User: The target is a bacterial AB hydrolase-1 domain-containing protein, possibly just one domain of it, and the binder is a 66-residue minibinder.

Target sequence: MILGLAYAATHSDGVRAVVTLGSGPISYEYLGVFVDNQSTRLWPSEIEIRDFWKDPAREAANFDRANFERLRAATSAYFYDRKKALQMAMELDPNDYNFRVPPAFIKAEGKYDIRPKLGTIAAPVLLLQGRQDLAGEANVCEAHSLIANSKLAFIDKCGHMPWLEQPEQTWKTVNDFLAHLPD

Starting binder: RTLRERLKEIAKKAEFDEVFANSDNLVFVLKDKNGRAFIVKLSFGPSKKSLEFIDKIAKRIKKIIS

Backbone model:
């Protein structure tokens, strides 16, 4: 969410529409909520695997594997349906990720907050989020309140990846939004 | 094959004008004839199912642009 919305805010005259699928924290404080929700949603066995790979020596020995295994263990926090979460965990490819980007972003940006920029977005925005997204409701509701020309759409029985967990309803929502854009 | 190289391949196949990523987000940009952008953001990496879904969105946007 933040990367797409930040782009739209800095290029407001050149934007025709924004579609965000899945929510993301618009401030450092909401990132804290996201991280807390991840921790509280895991089963004890998943926490054990995550903690195993949080060991500094194991991380130092193989940074990419340690981060990938922590991501894989945390997949259940990202889905409403645990069976879909476990299936996705088996299908994850470590080559799809750059685990050095998130810590580099935090180091460079510090306690970021894009809320002051959201008011500059004049283009139509679809904020589509799963009702059970670990990002929580407060974050996306505040983004909606700050973006005058936005539509907030919740998908029920859905976590952080609506296009994977509820593809038909997600597509219908996106298609309806695009069909009603002004010219 | 790096993530950056995979994203460039994806952008080329689906004919996006721009693709950006951080570790948890993918942003795709399609521009109309006036240079105005449709911006689409997905969470997580570029899995096969994610790419199929973004291709479907790209096709829908291209109908608007054409």
């Amino acid at each position: 969410m933040i990367l797409g919305l930040a782009y739209a805010a800095t290029h407001s005259d050149g934007v025709r529409a924004v579609v965000t699928l899945g929510s993301g924290p618009i401030s450092y404080e909401y990132l804290g909520v996201f991280v807390d929700n991840q921790s509280t949603r895991l089963w004890p066995s998943e926490i054990e695997i995550r903690d195993f790979w949080k060991d500094p020596a194991r991380e130092a020995a193989n940074f990419d594997r340690a981060n990938f295994e922590r991501l894989r263990a945390a997949t259940s926090a990202y889905f409403y349906d645990r069976k879909k979460a476990l299936q996705m965990a088996m299908e994850l490819d470590p080559n799809d990720y750059n685990f050095r980007v998130p810590p580099a972003f935090i180091k460079a940006e510090g306690k970021y907050d894009i809320r002051p920029k959201l008011g500059t977005i004049a283009a139509p925005v679809l904020l589509l989020q799963g009702r059970q997204d670990l990002a929580g409701e407060a974050n996306v509701c505040e983004a909606h309140s700050l973006i005058a020309n936005s539509k907030l759409a919740f998908i029920d029985k859905c976590g952080h990846m609506p296009w994977l967990e509820q593809p038909e309803q997600t597509w219908k929502t996106v298609n309806d939004f695009l069909a009603h854009l002004p010219d | 094959r790096t993530l950056r190289e995979r994203l460039k391949e994806i952008a080329k196949k689906a004919e996006f004008d721009e693709v950006f990523a951080n570790s948890d987000n993918l942003v795709f940009v399609l521009k109309d004839k006036n240079g105005r952008a449709f911006i689409v953001k997905l969470s997580f990496g570029p899995s096969k199912k994610s790419l199929e879904f973004i291709d479907k969105i790209a096709k829908r946007i291209k109908k608007i642009i054409s």

What does the site look like?

Advisor: The binder's third strand pairs with the target strand running from Ala17 to Leu21. Its second helix lies against a largely hydrophobic target surface that includes Trp163, Trp171 and Leu178, while its first helix reaches target Asp96. All structures here are model-generated, and their effects on binding are predicted, not measured. Each trial is compared with the reference, the best design so far.

User: The first trial makes F53L and K56I in the second helix. What happens?

Advisor: Phe53 rests against target Leu21, Trp163, Thr170 and Trp171, and Lys56 against Trp171. The pair is computed to be strongly unfavorable. Ile56 still meets Trp171, but Leu53 reaches only Trp163, so leucine probably underfills the space.

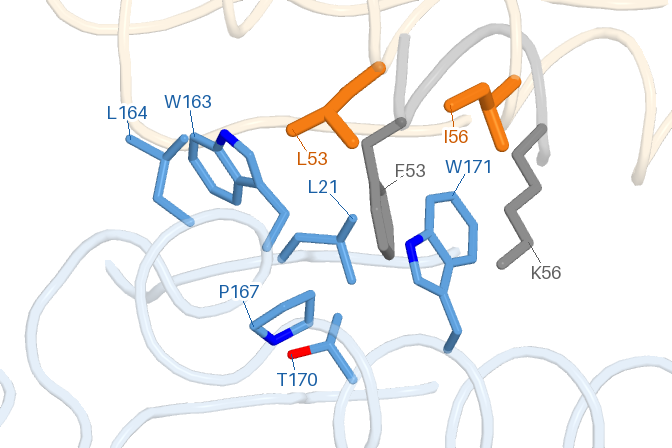
F53L and K56I near target Leu21, Trp163 and Trp171, with old side chains gray, new ones orange and target residues blue. The close-ups each come from a single predicted structure, whose polar contacts are dashed; the text goes by what most predictions agree on, which may be fewer bonds.

User: What about L42F in the third strand with I57F in the second helix?

Advisor: Leu42 touches target Leu21 and Trp163; Ile57 touches target Trp171 and Val174. This design is less likely to bind, by the model. Phe42 keeps both partners, whereas Phe57 trades Trp171 for Val19 and Leu178. Binder Phe38 loses Leu178, suggesting that the ring at 57 crowds it.

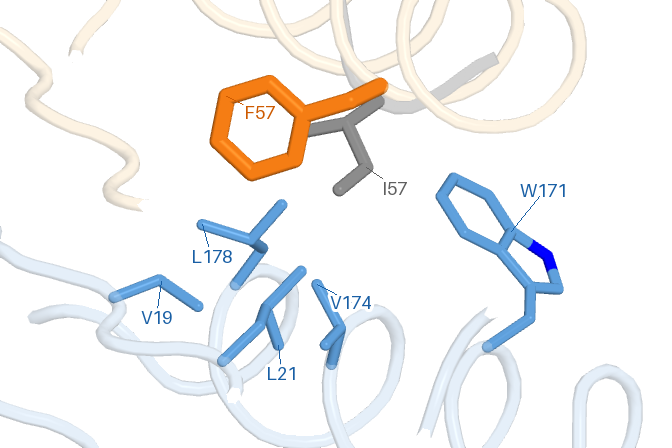
I57F beside target Val19, Trp171, Val174 and Leu178.

User: And I57L with R60W, along that helix?

Advisor: Ile57 sits on target Trp171 and Val174. Arg60 lies against target Trp171 and Leu178 and hydrogen-bonds to Asn175. The change is computed to be very unfavorable. Leu57 keeps its partners and Trp60 keeps the hydrogen bond, but Trp60 misses Leu178, and binder Asp32 loses its salt bridge to target Arg16. A rigid ring may fit less well than a flexible chain, though neither edit is isolated.

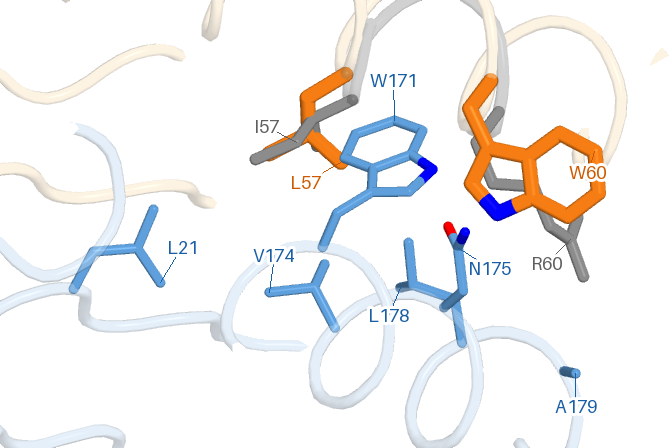
R60W and I57L near target Trp171, Val174, Asn175 and Leu178.

User: How do I39V and L42F fare in the third strand?

Advisor: Ile39 contacts target Tyr7, Ala8, Val15 and Val18, and Leu42 contacts target Leu21 and Trp163. By the model, this design is more likely to bind, so it becomes the reference. Val39 preserves the backbone pairing and now meets Gly4, Tyr7 and Val18; Phe42 retains leucine's partners. Binder Asp24 gains a hydrogen bond to target His160. A smaller side chain may let the strand settle better, but the credit belongs to the pair.

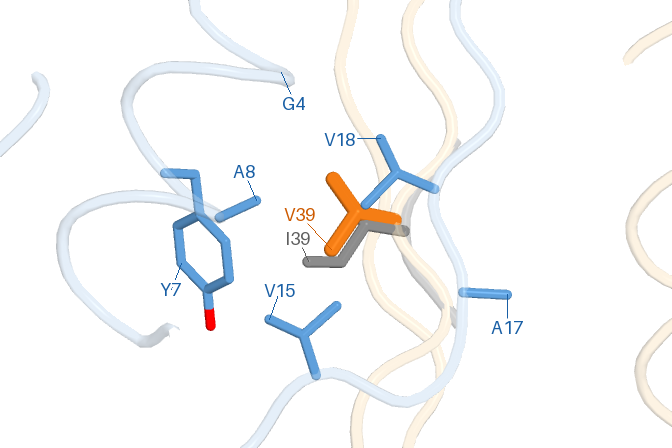
I39V among target Gly4, Tyr7, Ala8, Val15 and Val18.

User: Next come R4T in the first helix and F53Y.

Advisor: In this reference, Arg4 touches target Asn98 and Phe99, and Phe53 touches target Trp163, Pro167, Thr170 and Trp171. Together the edits are computed to be unfavorable. Tyr53 keeps that packing and adds hydrogen bonds to the target backbone, while Thr4 has no lasting contact. Threonine may be too short, or burying tyrosine's hydroxyl may cost more than its bonds repay.

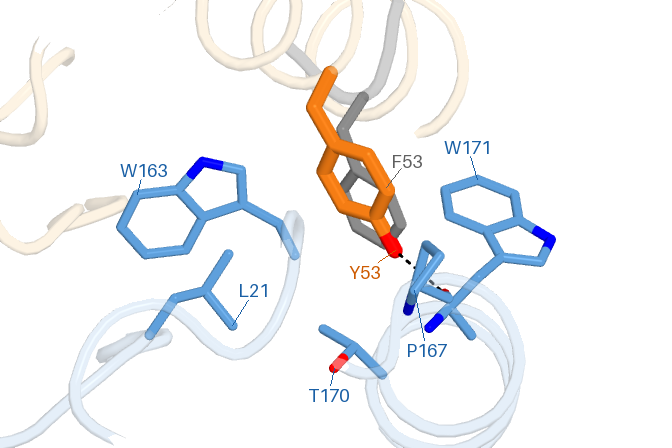
F53Y beside target Trp163, Pro167, Thr170 and Trp171.

User: What do E18Q in the first strand and V40K in the third do?

Advisor: Glu18 hydrogen-bonds to target Tyr7, and Val40 lies against target Val19. The variant is far less likely to bind, by the model. No reliable bound arrangement emerges, so its contacts are unknown. Placing a charge in the hydrophobic strand interface is a plausible cause, although Gln18 could contribute.

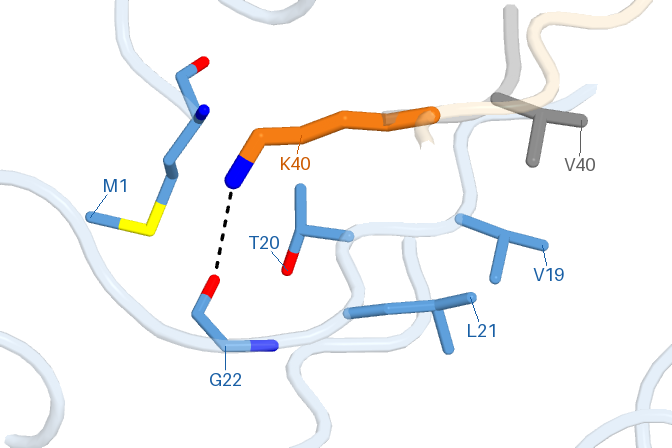
V40K near target Val19, Thr20 and Leu21.

User: How about F20S in the first strand with F38W in the third?

Advisor: Phe20 contacts target Leu3, Tyr7 and Phe105, while Phe38 covers target Arg16, Ala17, Leu178 and Leu181. This combination is computed to be unfavorable. Trp38 keeps all its partners, but Ser20 only grazes Leu3, and binder Glu18 loses Tyr7. A small polar residue probably leaves this hydrophobic patch poorly covered.

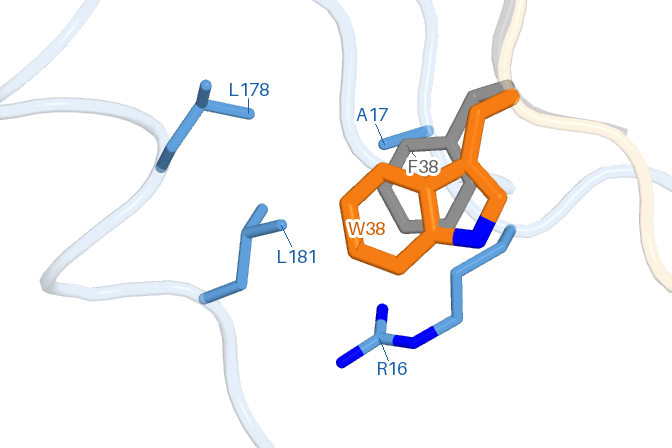
F38W against target Arg16, Ala17, Leu178 and Leu181.

User: Suppose R4L is paired with F44A, in the loop after the third strand.

Advisor: Arg4 meets target Asn98 and Phe99. Phe44 nestles among target Leu71, Met88, Leu92, Tyr97 and Met161. The model makes this design less likely to bind. Leu4 finds no stable partner, and Ala44 touches only Met161 and Trp163. A methyl group likely leaves most of that hydrophobic pocket empty.

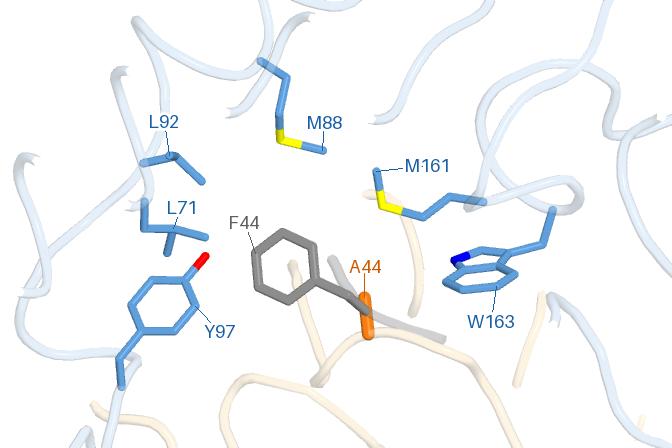
F44A near target Leu71, Met88, Leu92, Tyr97 and Met161.

User: And F20E with F42M?

Advisor: Phe20 sits by target Leu3, Tyr7 and Phe105, and Phe42 bridges target Leu21 and Trp163. The computed effect is unfavorable. Glu20 makes no consistent contact, and Met42 keeps only Trp163. Both changes plausibly weaken hydrophobic packing, since a carboxylate is a poor match for leucine and aromatic rings.

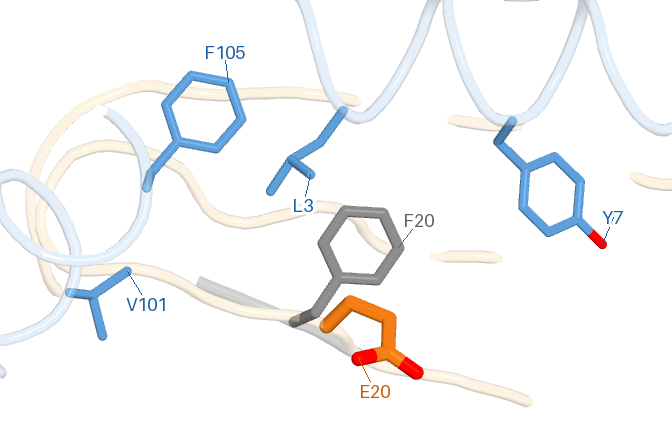
F20E near target Leu3, Tyr7 and Phe105.

User: What follows from L3S in the first helix and K41H in the third strand?

Advisor: Leu3 leans on target Asp96. Lys41 touches target Ile2, Gly4 and Thr20 and hydrogen-bonds to the backbone of Gly22. The pair is computed to be favorable and is carried forward in the new reference. Ser3 hydrogen-bonds to Asp96 through both side chain and backbone, and binder Arg4 adds a backbone bond. His41 keeps the strand pairing, hydrogen-bonds to the backbone of target Met1 and Gly4, and contacts Leu3. Serine seems a better partner for a carboxylate, and histidine may anchor the start of the target chain; their shares cannot be separated.

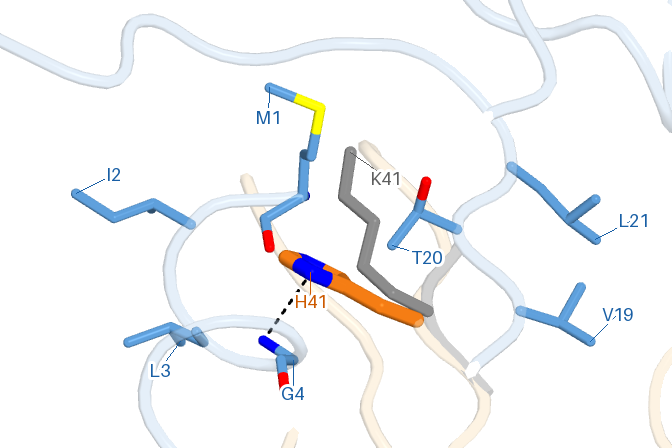
K41H beside target Met1, Leu3, Gly4 and Thr20.

User: Back in the second helix, what about K56D and I64L?

Advisor: Lys56 touches target Trp171, and Ile64 touches target Leu178. By the model, the design is about as likely to bind as the reference, which stays. Both replacements keep their partners. The charge at 56 seems to matter little, and leucine offers much the same hydrophobic surface as isoleucine.

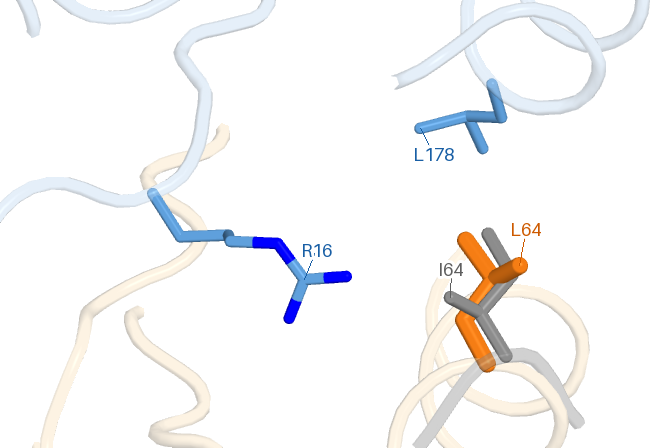
I64L near target Arg16 and Leu178.

User: How does V29T in the second strand go with F44G?

Advisor: Val29 meets target Tyr7, and Phe44 occupies the target pocket that includes Leu71, Met88 and Tyr97. These edits are computed to be unfavorable. Thr29 still reaches Tyr7, but Gly44 merely brushes Trp163. As with alanine, the vacated pocket is the likely cost, and glycine may also loosen the loop.

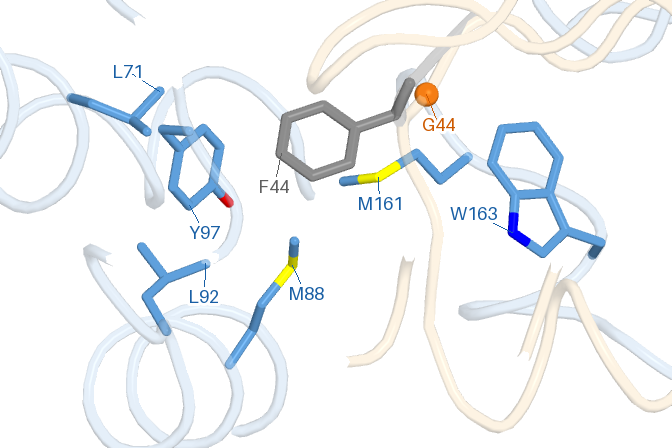
F44G near target Leu71, Met88, Tyr97 and Trp163.

User: And A37M with F42V, both in the third strand?

Advisor: Ala37 makes backbone hydrogen bonds with target Gly14, Arg16 and Ala17; Phe42 spans target Leu21 and Trp163. Binding is less likely, by the model. Met37 keeps those bonds and adds contacts with target Tyr7, His11, Gly14 and Val15, while Val42 loses Leu21, as methionine did. That gap may outweigh the extra packing, or Met37 may crowd its surroundings.

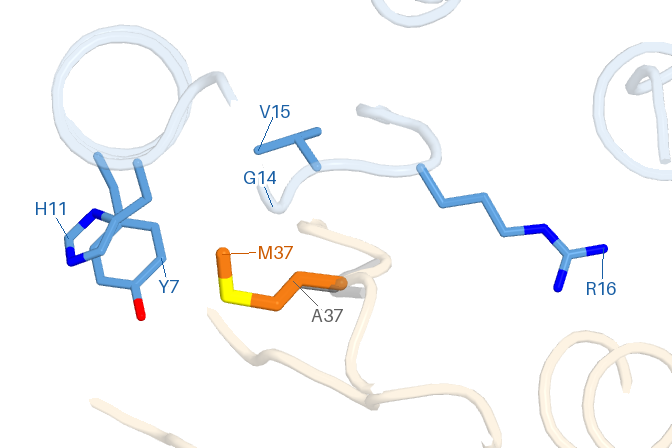
A37M beside target Tyr7, His11, Gly14 and Val15.

User: What happens with S43A in the loop and R60K?

Advisor: Ser43 hydrogen-bonds to target Leu21 and His160. Arg60 touches target Trp171 and Leu178 and bonds to Asn175. The change is computed to be roughly neutral, so the reference stands. Ala43 retains the bonds made by its backbone, suggesting that the hydroxyl is dispensable. Lys60, also long and positive, holds Asn175 and Leu178 while trading Trp171 for Ala179.

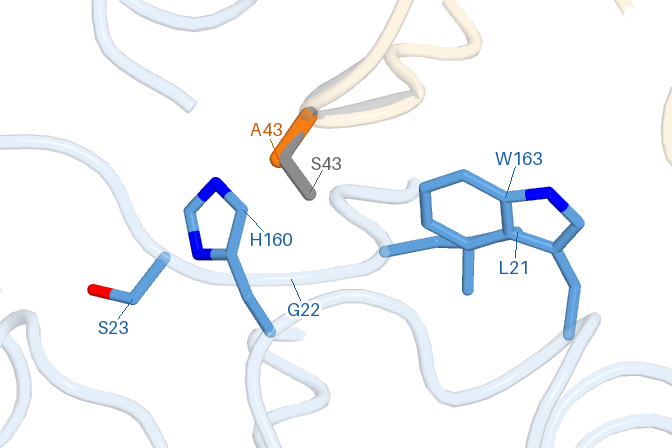
S43A near target Leu21, Gly22 and His160.

User: How about K31L in the second strand with V39I?

Advisor: Lys31 scarcely reaches target Tyr7, and Val39 fits against target Gly4, Tyr7 and Val18. The result is much less likely to bind, by the model. Leu31 has no persistent contact, and Ile39 adds target Ala8 and Val15. The contacts do not explain so large a drop. Crowding at 39 would agree with the earlier I39V trial, but K31L could also be responsible.

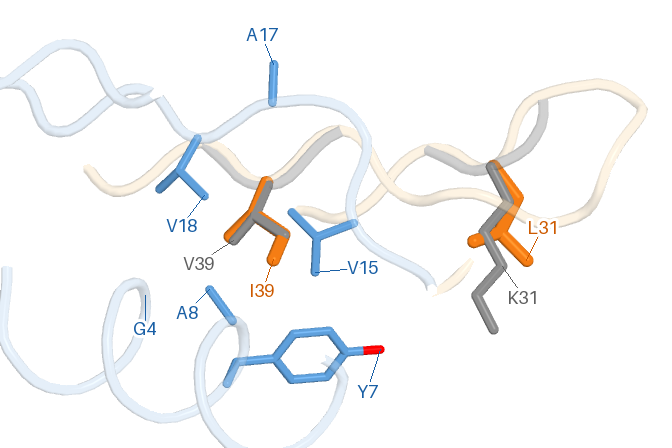
V39I and K31L, with target Gly4, Tyr7, Ala8, Val15 and Val18.

User: And R4K with F20L?

Advisor: Arg4 now lies against target Asp96 and bonds to it through its backbone, and Phe20 touches only target Leu3. The pair is computed to be neither clearly favorable nor unfavorable, leaving the reference in place. Lys4 reproduces arginine's contacts. Leu20 only skims Leu3, but it stays hydrophobic, which may suffice here.

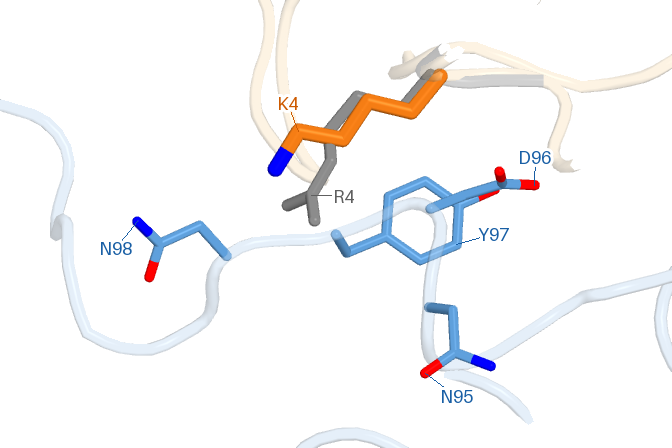
R4K near target Asp96 and Tyr97.

User: Which design is best overall?

Advisor: The one carrying L3S, I39V, K41H and L42F. By the model, it is far more likely to bind than the start, and its interface is predicted with confidence.

Final binder: RTSRERLKEIAKKAEFDEVFANSDNLVFVLKDKNGRAFVVHFSFGPSKKSLEFIDKIAKRIKKIIS

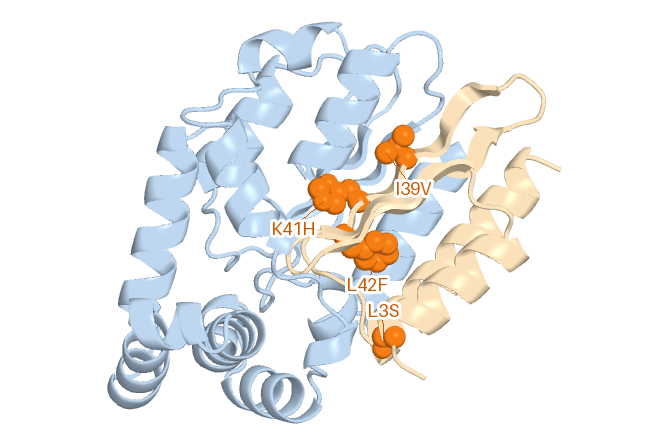
The final complex, with the target pale blue, the binder pale orange and side chains that differ from the start as orange spheres.

User: So what does this target want from a binder?

Advisor: The predictions favor a strand paired with target Ala17 to Leu21 and surrounded by well-fitted hydrophobic side chains, though paired edits make each position's role an inference. On the binder, that means an aromatic at 38, valines at 39 and 40, and phenylalanine at 42 to span target Leu21 and Trp163. Binder Phe44 fills the pocket around target Met88 and Tyr97, while Phe53 and Ile57 cover target Trp171 and its neighbors.

For polar contacts, the predictions favor binder Ser3 and a long positive residue at 4 beside target Asp96, binder His41 by target Met1 and Gly4, and arginine or lysine at 60 for target Asn175. Binder positions 43, 56 and 64 appear more tolerant.

They disfavor designs that shrink binder 44 or 53, put methionine or valine at 42, make 20 polar, place a charge at 40, or add bulky rings at 57 or 60. Extra contacts alone do not ensure better predicted binding.